Sequence changes in a nanobody against HypA

The target was the bacterial hydrogenase nickel incorporation protein HypA: MHDLHEADKILKVVLAKAEENNLKQVDQIEIKLGQIEEHGEIINPDNLAFNIRNLAKGTIAADAEINIVEIGGDIWELVSIEGI

The starting nanobody, numbered sequentially along its chain, was: QVQLVESGGGLVQPGGSLRLSCVASGFTSSSSNPRPMGWFRQAPGKEREGLSRISSRVSYITSYSDSVKGRFTISRDNAKNTVYLQMNSLKPEDTAVYYCARRLVNVKNGVRLYYWGQGTQVTVSS

All structures and effects on binding described here were computed predictions, not measurements.

1. R35Y/V107Y was predicted to weaken binding relative to the starting design. In the nanobody's CDR1, R35 had formed a salt bridge with HypA E82 and rested against Q28. In CDR3, V107 had contacted HypA K17, L78, V79 and S80, sharing a backbone hydrogen bond with V79. With both tyrosines, the nanobody could not be placed reliably. Lost charge or added bulk could have been responsible, and the starting design remained the current lead.

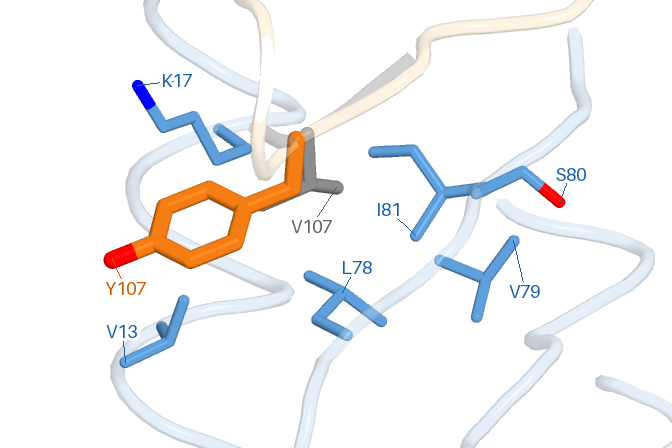
V107Y is shown with HypA V13, K17 and L78 to I81, with the old side chain gray, the new one orange and target residues blue. The close-ups each come from a single predicted structure, whose polar contacts are dashed; the discussion ignores those that don't recur across predictions.

2. Y60A left predicted binding about the same. Neither tyrosine nor alanine at this CDR2 position kept steady contact with the target, which probably explains why the ring was dispensable. Elsewhere, nanobody R53 gained contact with HypA D27, while nanobody R57 lost contact with HypA D63. The change was not kept.

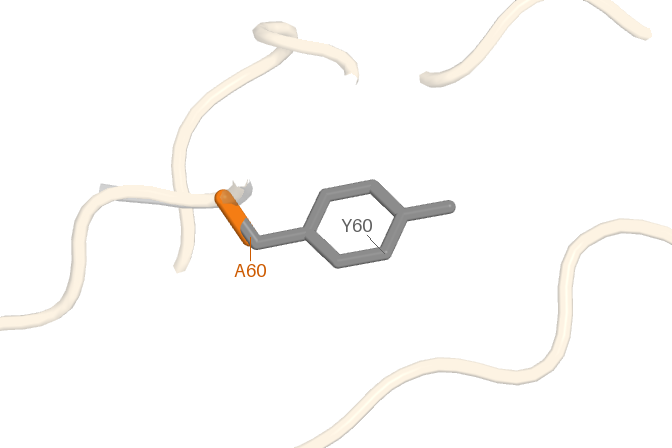
Y60A is shown with the old nanobody laid onto the new pose and no HypA residue close enough to draw.

3. P34D/R35K/R102M was predicted to weaken binding. Nanobody R35 and R102, from CDR1 and CDR3, had both formed salt bridges with HypA E82, while the nanobody's P34 had only grazed HypA Q28. The candidate had no dependable binding geometry. Removing positive charge and adding an aspartate near an acidic patch may have hurt, but the separate effects could not be resolved.

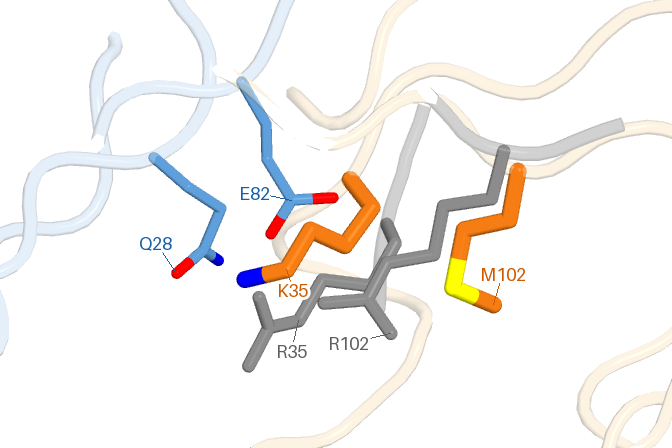
R35K and R102M are shown with HypA Q28 and E82, the candidate laid onto the earlier design's pose.

4. With K108V, binding was predicted to weaken. This CDR3 lysine had made only marginal contact with HypA E77 and V79, yet its replacement left the nanobody's placement uncertain. Such light contacts did not explain the result, although longer-range attraction to the acidic E77 may have mattered.

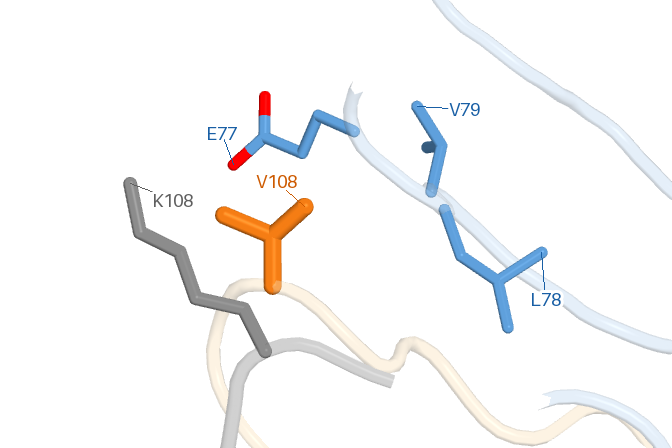
K108V is shown beside HypA E77, L78 and V79.

5. R35K on its own was predicted to weaken binding. Lysine preserved the positive charge that had paired with HypA E82, but no reliable complex emerged. Charge alone therefore seemed insufficient. Arginine reaches farther and ends in a flat group with several hydrogen bond donors, which may have let it engage E82 while lying against HypA Q28.

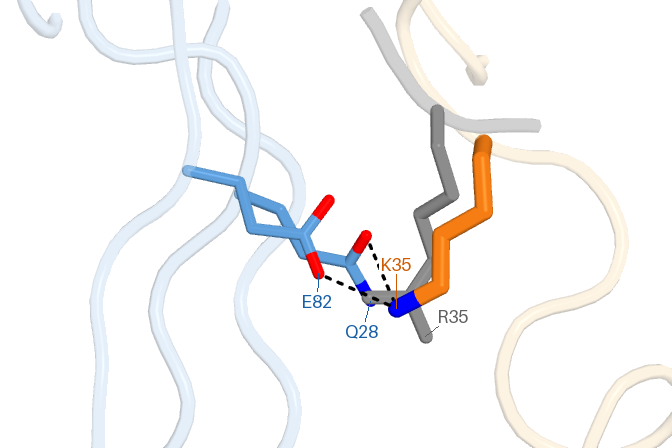
R35K is shown with HypA Q28 and E82.

6. The change R35M was predicted to weaken binding. Methionine offered a long, flexible side chain that might have rested against HypA Q28, but it could not form the salt bridge with E82, and the modelled arrangement was unreliable. Together with the lysine result, this suggested that the site needed both the shape and the charge of arginine.

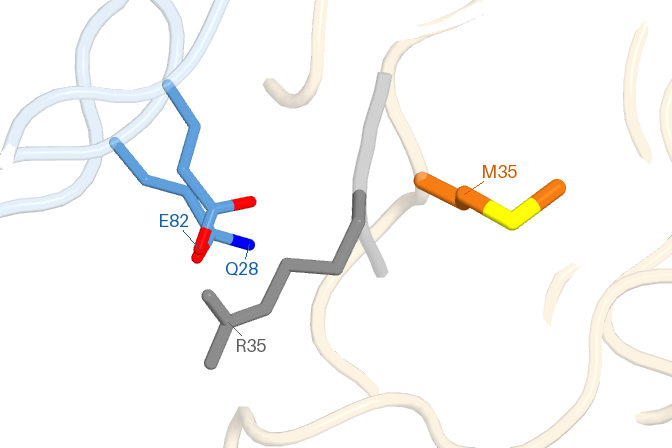
R35M is shown with HypA Q28 and E82.

7. For S32Y/P36Y/R103L, the prediction was weaker binding. P36 in CDR1 had nestled against HypA D27, E82 and G83. Nanobody S32 had only skimmed HypA Q28 and E65, and nanobody R103 had lightly met HypA N21, L23, E82 and G83. A tyrosine may have been too large for the proline's place, but with simultaneous changes and no trustworthy pose, the cause stayed open.

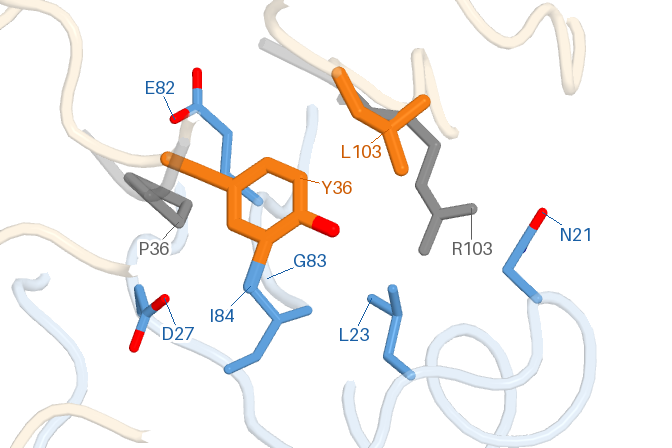
P36Y and R103L are shown among HypA N21, L23, D27, E82, G83 and I84.

8. S32T/R102L was predicted to weaken binding. Threonine added just a methyl group at the edge of the interface, whereas leucine removed the charge behind nanobody R102's salt bridge with HypA E82. The candidate could not be positioned with confidence. Loss of the salt bridge seemed the likelier cause, although neither change was tried alone.

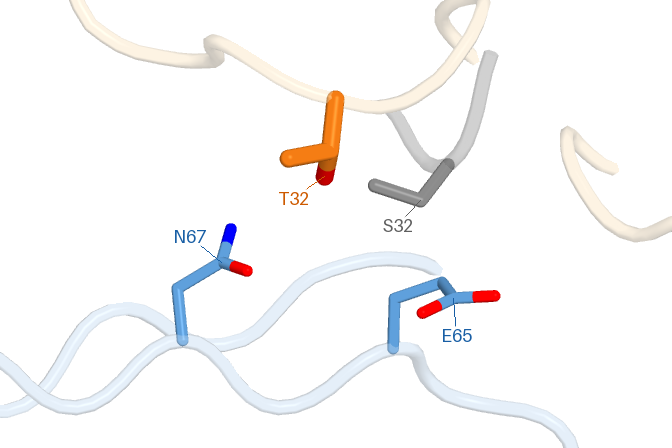
S32T is shown near HypA E65 and N67.

9. S32G made little difference to predicted binding. Glycine gave up the serine's faint contacts with HypA Q28 and E65, suggesting that they had contributed little. Nanobody S56 gained a hydrogen bond to HypA D27, while nanobody R112 lost its packing against HypA N21. The starting design stayed the current lead.

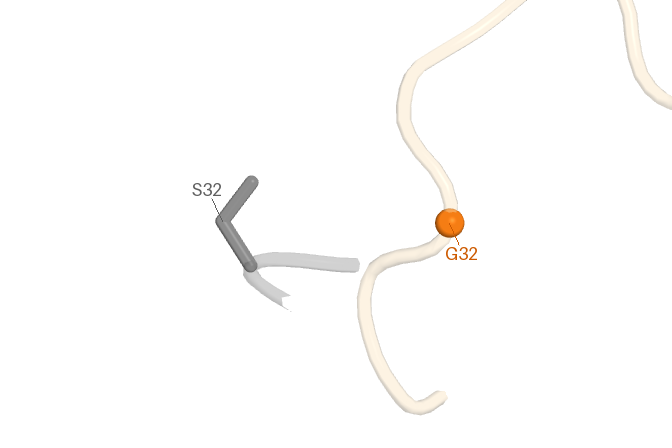
S32G is shown with the old nanobody laid onto the new pose and no HypA residue within drawing range.

10. L104V was predicted to strengthen binding. Both leucine and valine at this CDR3 position lay against HypA E82, so the contacts did not explain the gain. One possibility was that valine, which favors an extended backbone, steadied the segment where nanobody residues 105 and 107 paired with a target strand. This candidate became the current lead.

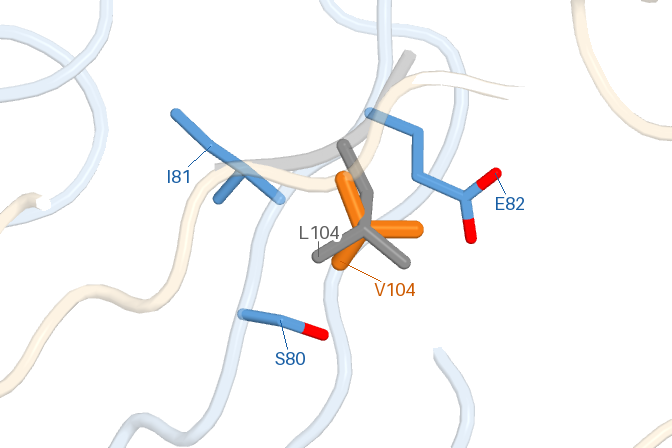
L104V is shown alongside HypA S80, I81 and E82.

11. Added to the current lead, P36G/V105I/V107I was predicted to weaken binding. Nanobody V105 had contacted HypA N21 and I81, and the two valines had formed backbone hydrogen bonds with the target's I81 and V79. No convincing pose remained. Glycine may have loosened CDR1 and removed the proline's fit against HypA D27, E82 and G83, or an isoleucine may have crowded the strand pairing.

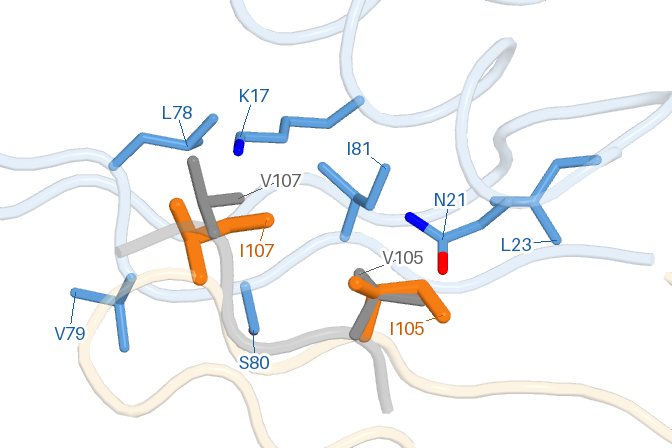
V107I and V105I are shown with HypA K17, N21, L23 and L78 to I81.

12. P34R/R112P was predicted to weaken binding greatly. In the current lead, R112 of CDR3 had hydrogen bonded to N21 on a HypA helix, while P34 of CDR1 had brushed HypA Q28. Proline at 112 could not supply that side-chain bond, and removing one proline while introducing another could have reshaped both loops. The candidate's placement was too uncertain to distinguish these explanations.

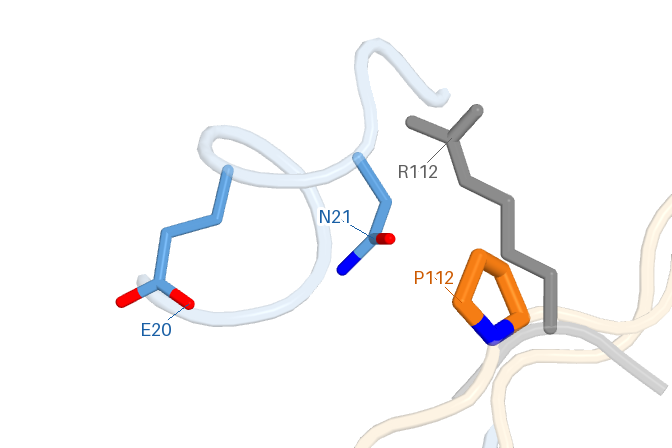
R112P is shown next to HypA E20 and N21.

13. S29K/S31P/R103T was predicted to strengthen binding. In CDR1, neither K29 nor P31 made steady target contact, and the old S31 had only grazed HypA N67. In CDR3, R103 had hydrogen bonded to the backbone of HypA N21 in the current lead. T103 merely brushed HypA E82, while nanobody R112 gained a bond to the N21 backbone. This exchange did not clearly explain the gain, which may have involved loop shape. All three changes were carried forward.

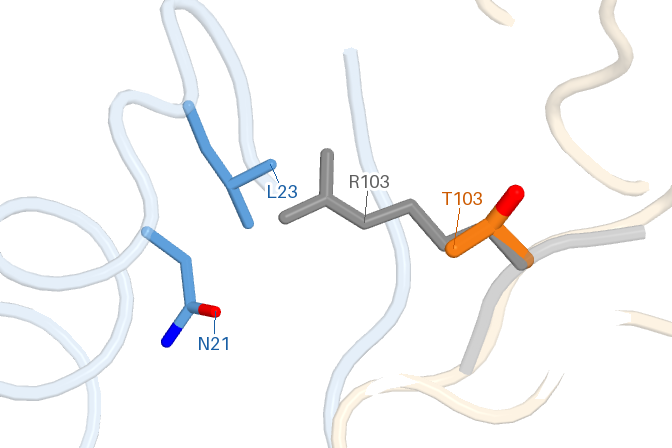
R103T is shown with HypA N21 and L23.

14. With S55G/V105I, binding was predicted to strengthen. Nanobody I105 retained the valine's contacts with HypA N21 and I81, including the backbone hydrogen bond to I81, and also reached L23. In CDR2, S55 had hydrogen bonded to HypA Q25 and rested against I84, whereas glycine only skimmed these residues and D27. The added hydrophobic contact was a plausible benefit, though glycine might also have helped CDR2 settle. Both changes entered the current lead.

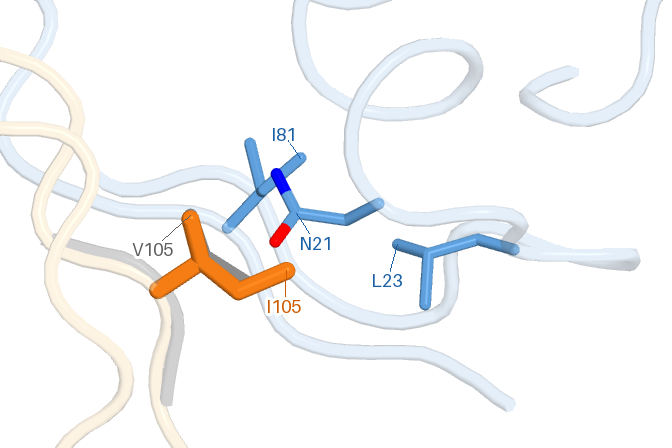
V105I is shown with HypA N21, L23 and I81.

15. V107W was predicted to weaken binding sharply. Tryptophan kept the backbone hydrogen bond to HypA V79 and the contacts with K17 and L78, and it reached V13 but lost S80. Nanobody I105 gained contact with HypA K17, while nanobody R112 stopped resting against HypA N21. The large ring may have strained the fit between the target's helix and strand despite its new contact. The change was dropped.

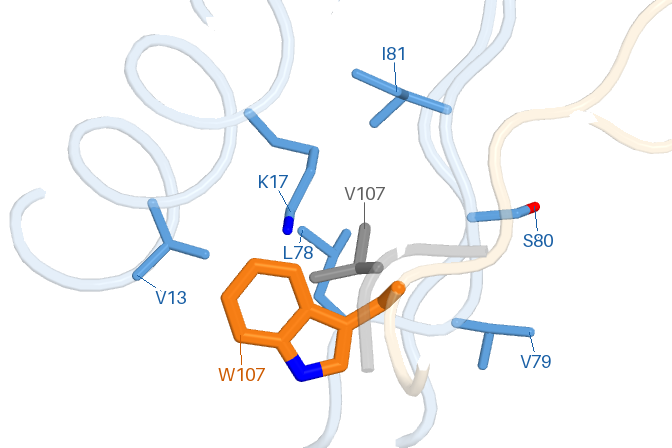
V107W is shown among HypA V13, K17 and L78 to I81.

16. For N33Y/R57L/I61V, much weaker binding was predicted. In the current lead, R57 of CDR2 had lain against HypA D27, D63 and E65, with a hydrogen bond to the D63 backbone and a salt bridge to E65. Leucine kept only the packing against D63. In CDR1, Y33 exchanged the asparagine's hydrogen bond to HypA Q28 for contact with E65, and nanobody P34 lost its backbone bond to Q28. The shorter V61 lost the isoleucine's contacts with HypA Q25 and I84. New contacts from nanobody R35, R53 and S56 apparently did not compensate, and the current lead stood.

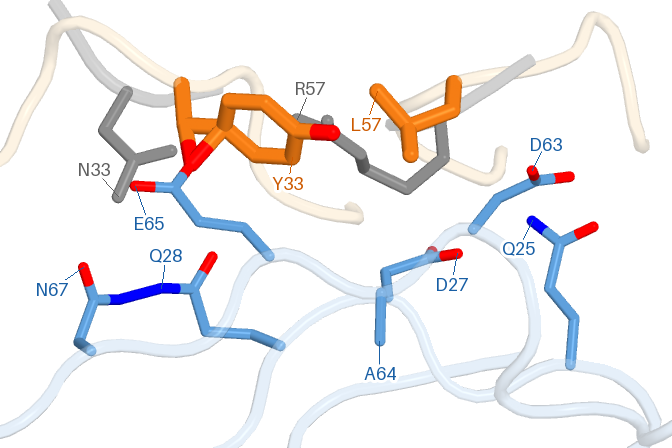
R57L and N33Y are shown with HypA Q25, D27, Q28, D63, A64, E65 and N67.

17. V107Y/G110S was predicted to weaken binding substantially. Like tryptophan, tyrosine reached HypA V13 and kept the backbone bond to V79, but it lost packing against V79 and S80. Nanobody S110 hydrogen bonded to HypA K17, where glycine had only brushed N21, and nanobody R112 lost a hydrogen bond and packing with N21. The resemblance to V107W pointed to aromatic bulk, although the serine could have contributed. Neither change was kept.

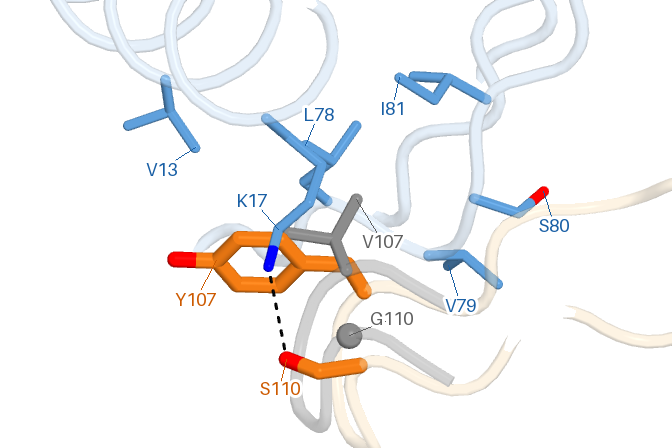
V107Y and G110S are shown with HypA V13, K17 and L78 to I81.

18. N106D was predicted to strengthen binding. Asparagine and aspartate at this CDR3 position both made only slight contact with HypA V79, while nanobody R53 in CDR2 gained a hydrogen bond to the backbone of HypA G83. The local contacts did not explain the improvement, so the new charge may have acted indirectly through loop conformation. The change was kept.

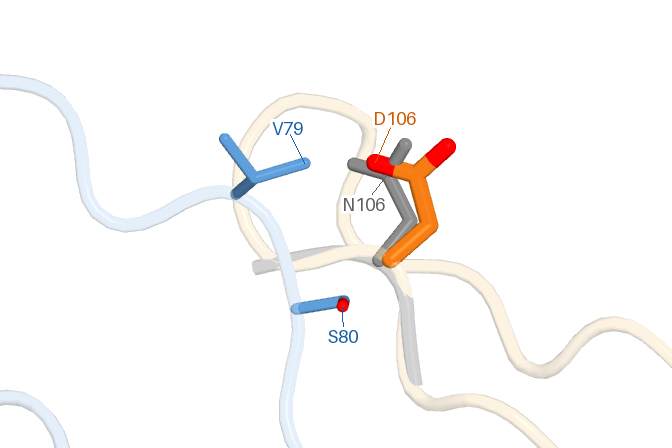
N106D is shown beside HypA V79 and S80.

The best design overall carried S29K/S31P/S55G/R103T/L104V/V105I/N106D. It had a confidently modelled interface and was predicted to bind far more strongly than the starting nanobody.

Its sequence was: QVQLVESGGGLVQPGGSLRLSCVASGFTKSPSNPRPMGWFRQAPGKEREGLSRIGSRVSYITSYSDSVKGRFTISRDNAKNTVYLQMNSLKPEDTAVYYCARTVIDVKNGVRLYYWGQGTQVTVSS

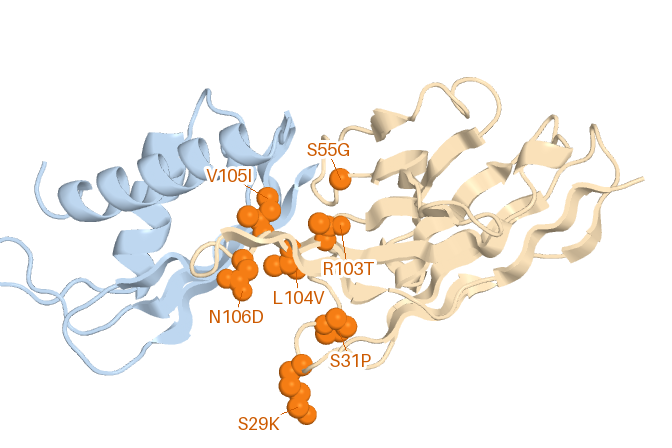
The whole final complex is shown with HypA pale blue, the nanobody pale orange and the side chains that differ from the start as orange spheres.

The predictions favored a CDR3 that ran along the HypA strand from L78 to E82, with nanobody residues 105 and 107 forming backbone hydrogen bonds to the target's I81 and V79. Compact, branched hydrophobic side chains suited this segment: valine at 104, isoleucine at 105 reaching HypA L23, and valine at 107. Aspartate was preferred to asparagine at 106, and nanobody R112 tied the loop to the target helix at N21.

Around HypA's acidic residues, the predictions favored arginine. Nanobody R35 and R102 paired with HypA E82, and nanobody R57 with HypA E65. The evidence was clearest at 35, where even lysine fell short, while 57 and 102 were changed only in combinations. The final interface also used the nanobody's N33 and the P34 backbone to hydrogen bond with HypA Q28, and its compact P36 to fit against HypA D27, E82 and G83. In CDR2, R53 and S56 bonded to HypA G83 and D27 respectively, and the hydrophobic I61 lay against HypA K24, Q25 and I84.

The predictions argued against aromatic bulk at nanobody position 107, replacing K108 with valine, and combinations that removed P34, P36, R112 or the salt-bridging arginines. They favored keeping the salt bridges and backbone pairing intact while making modest changes in and around them.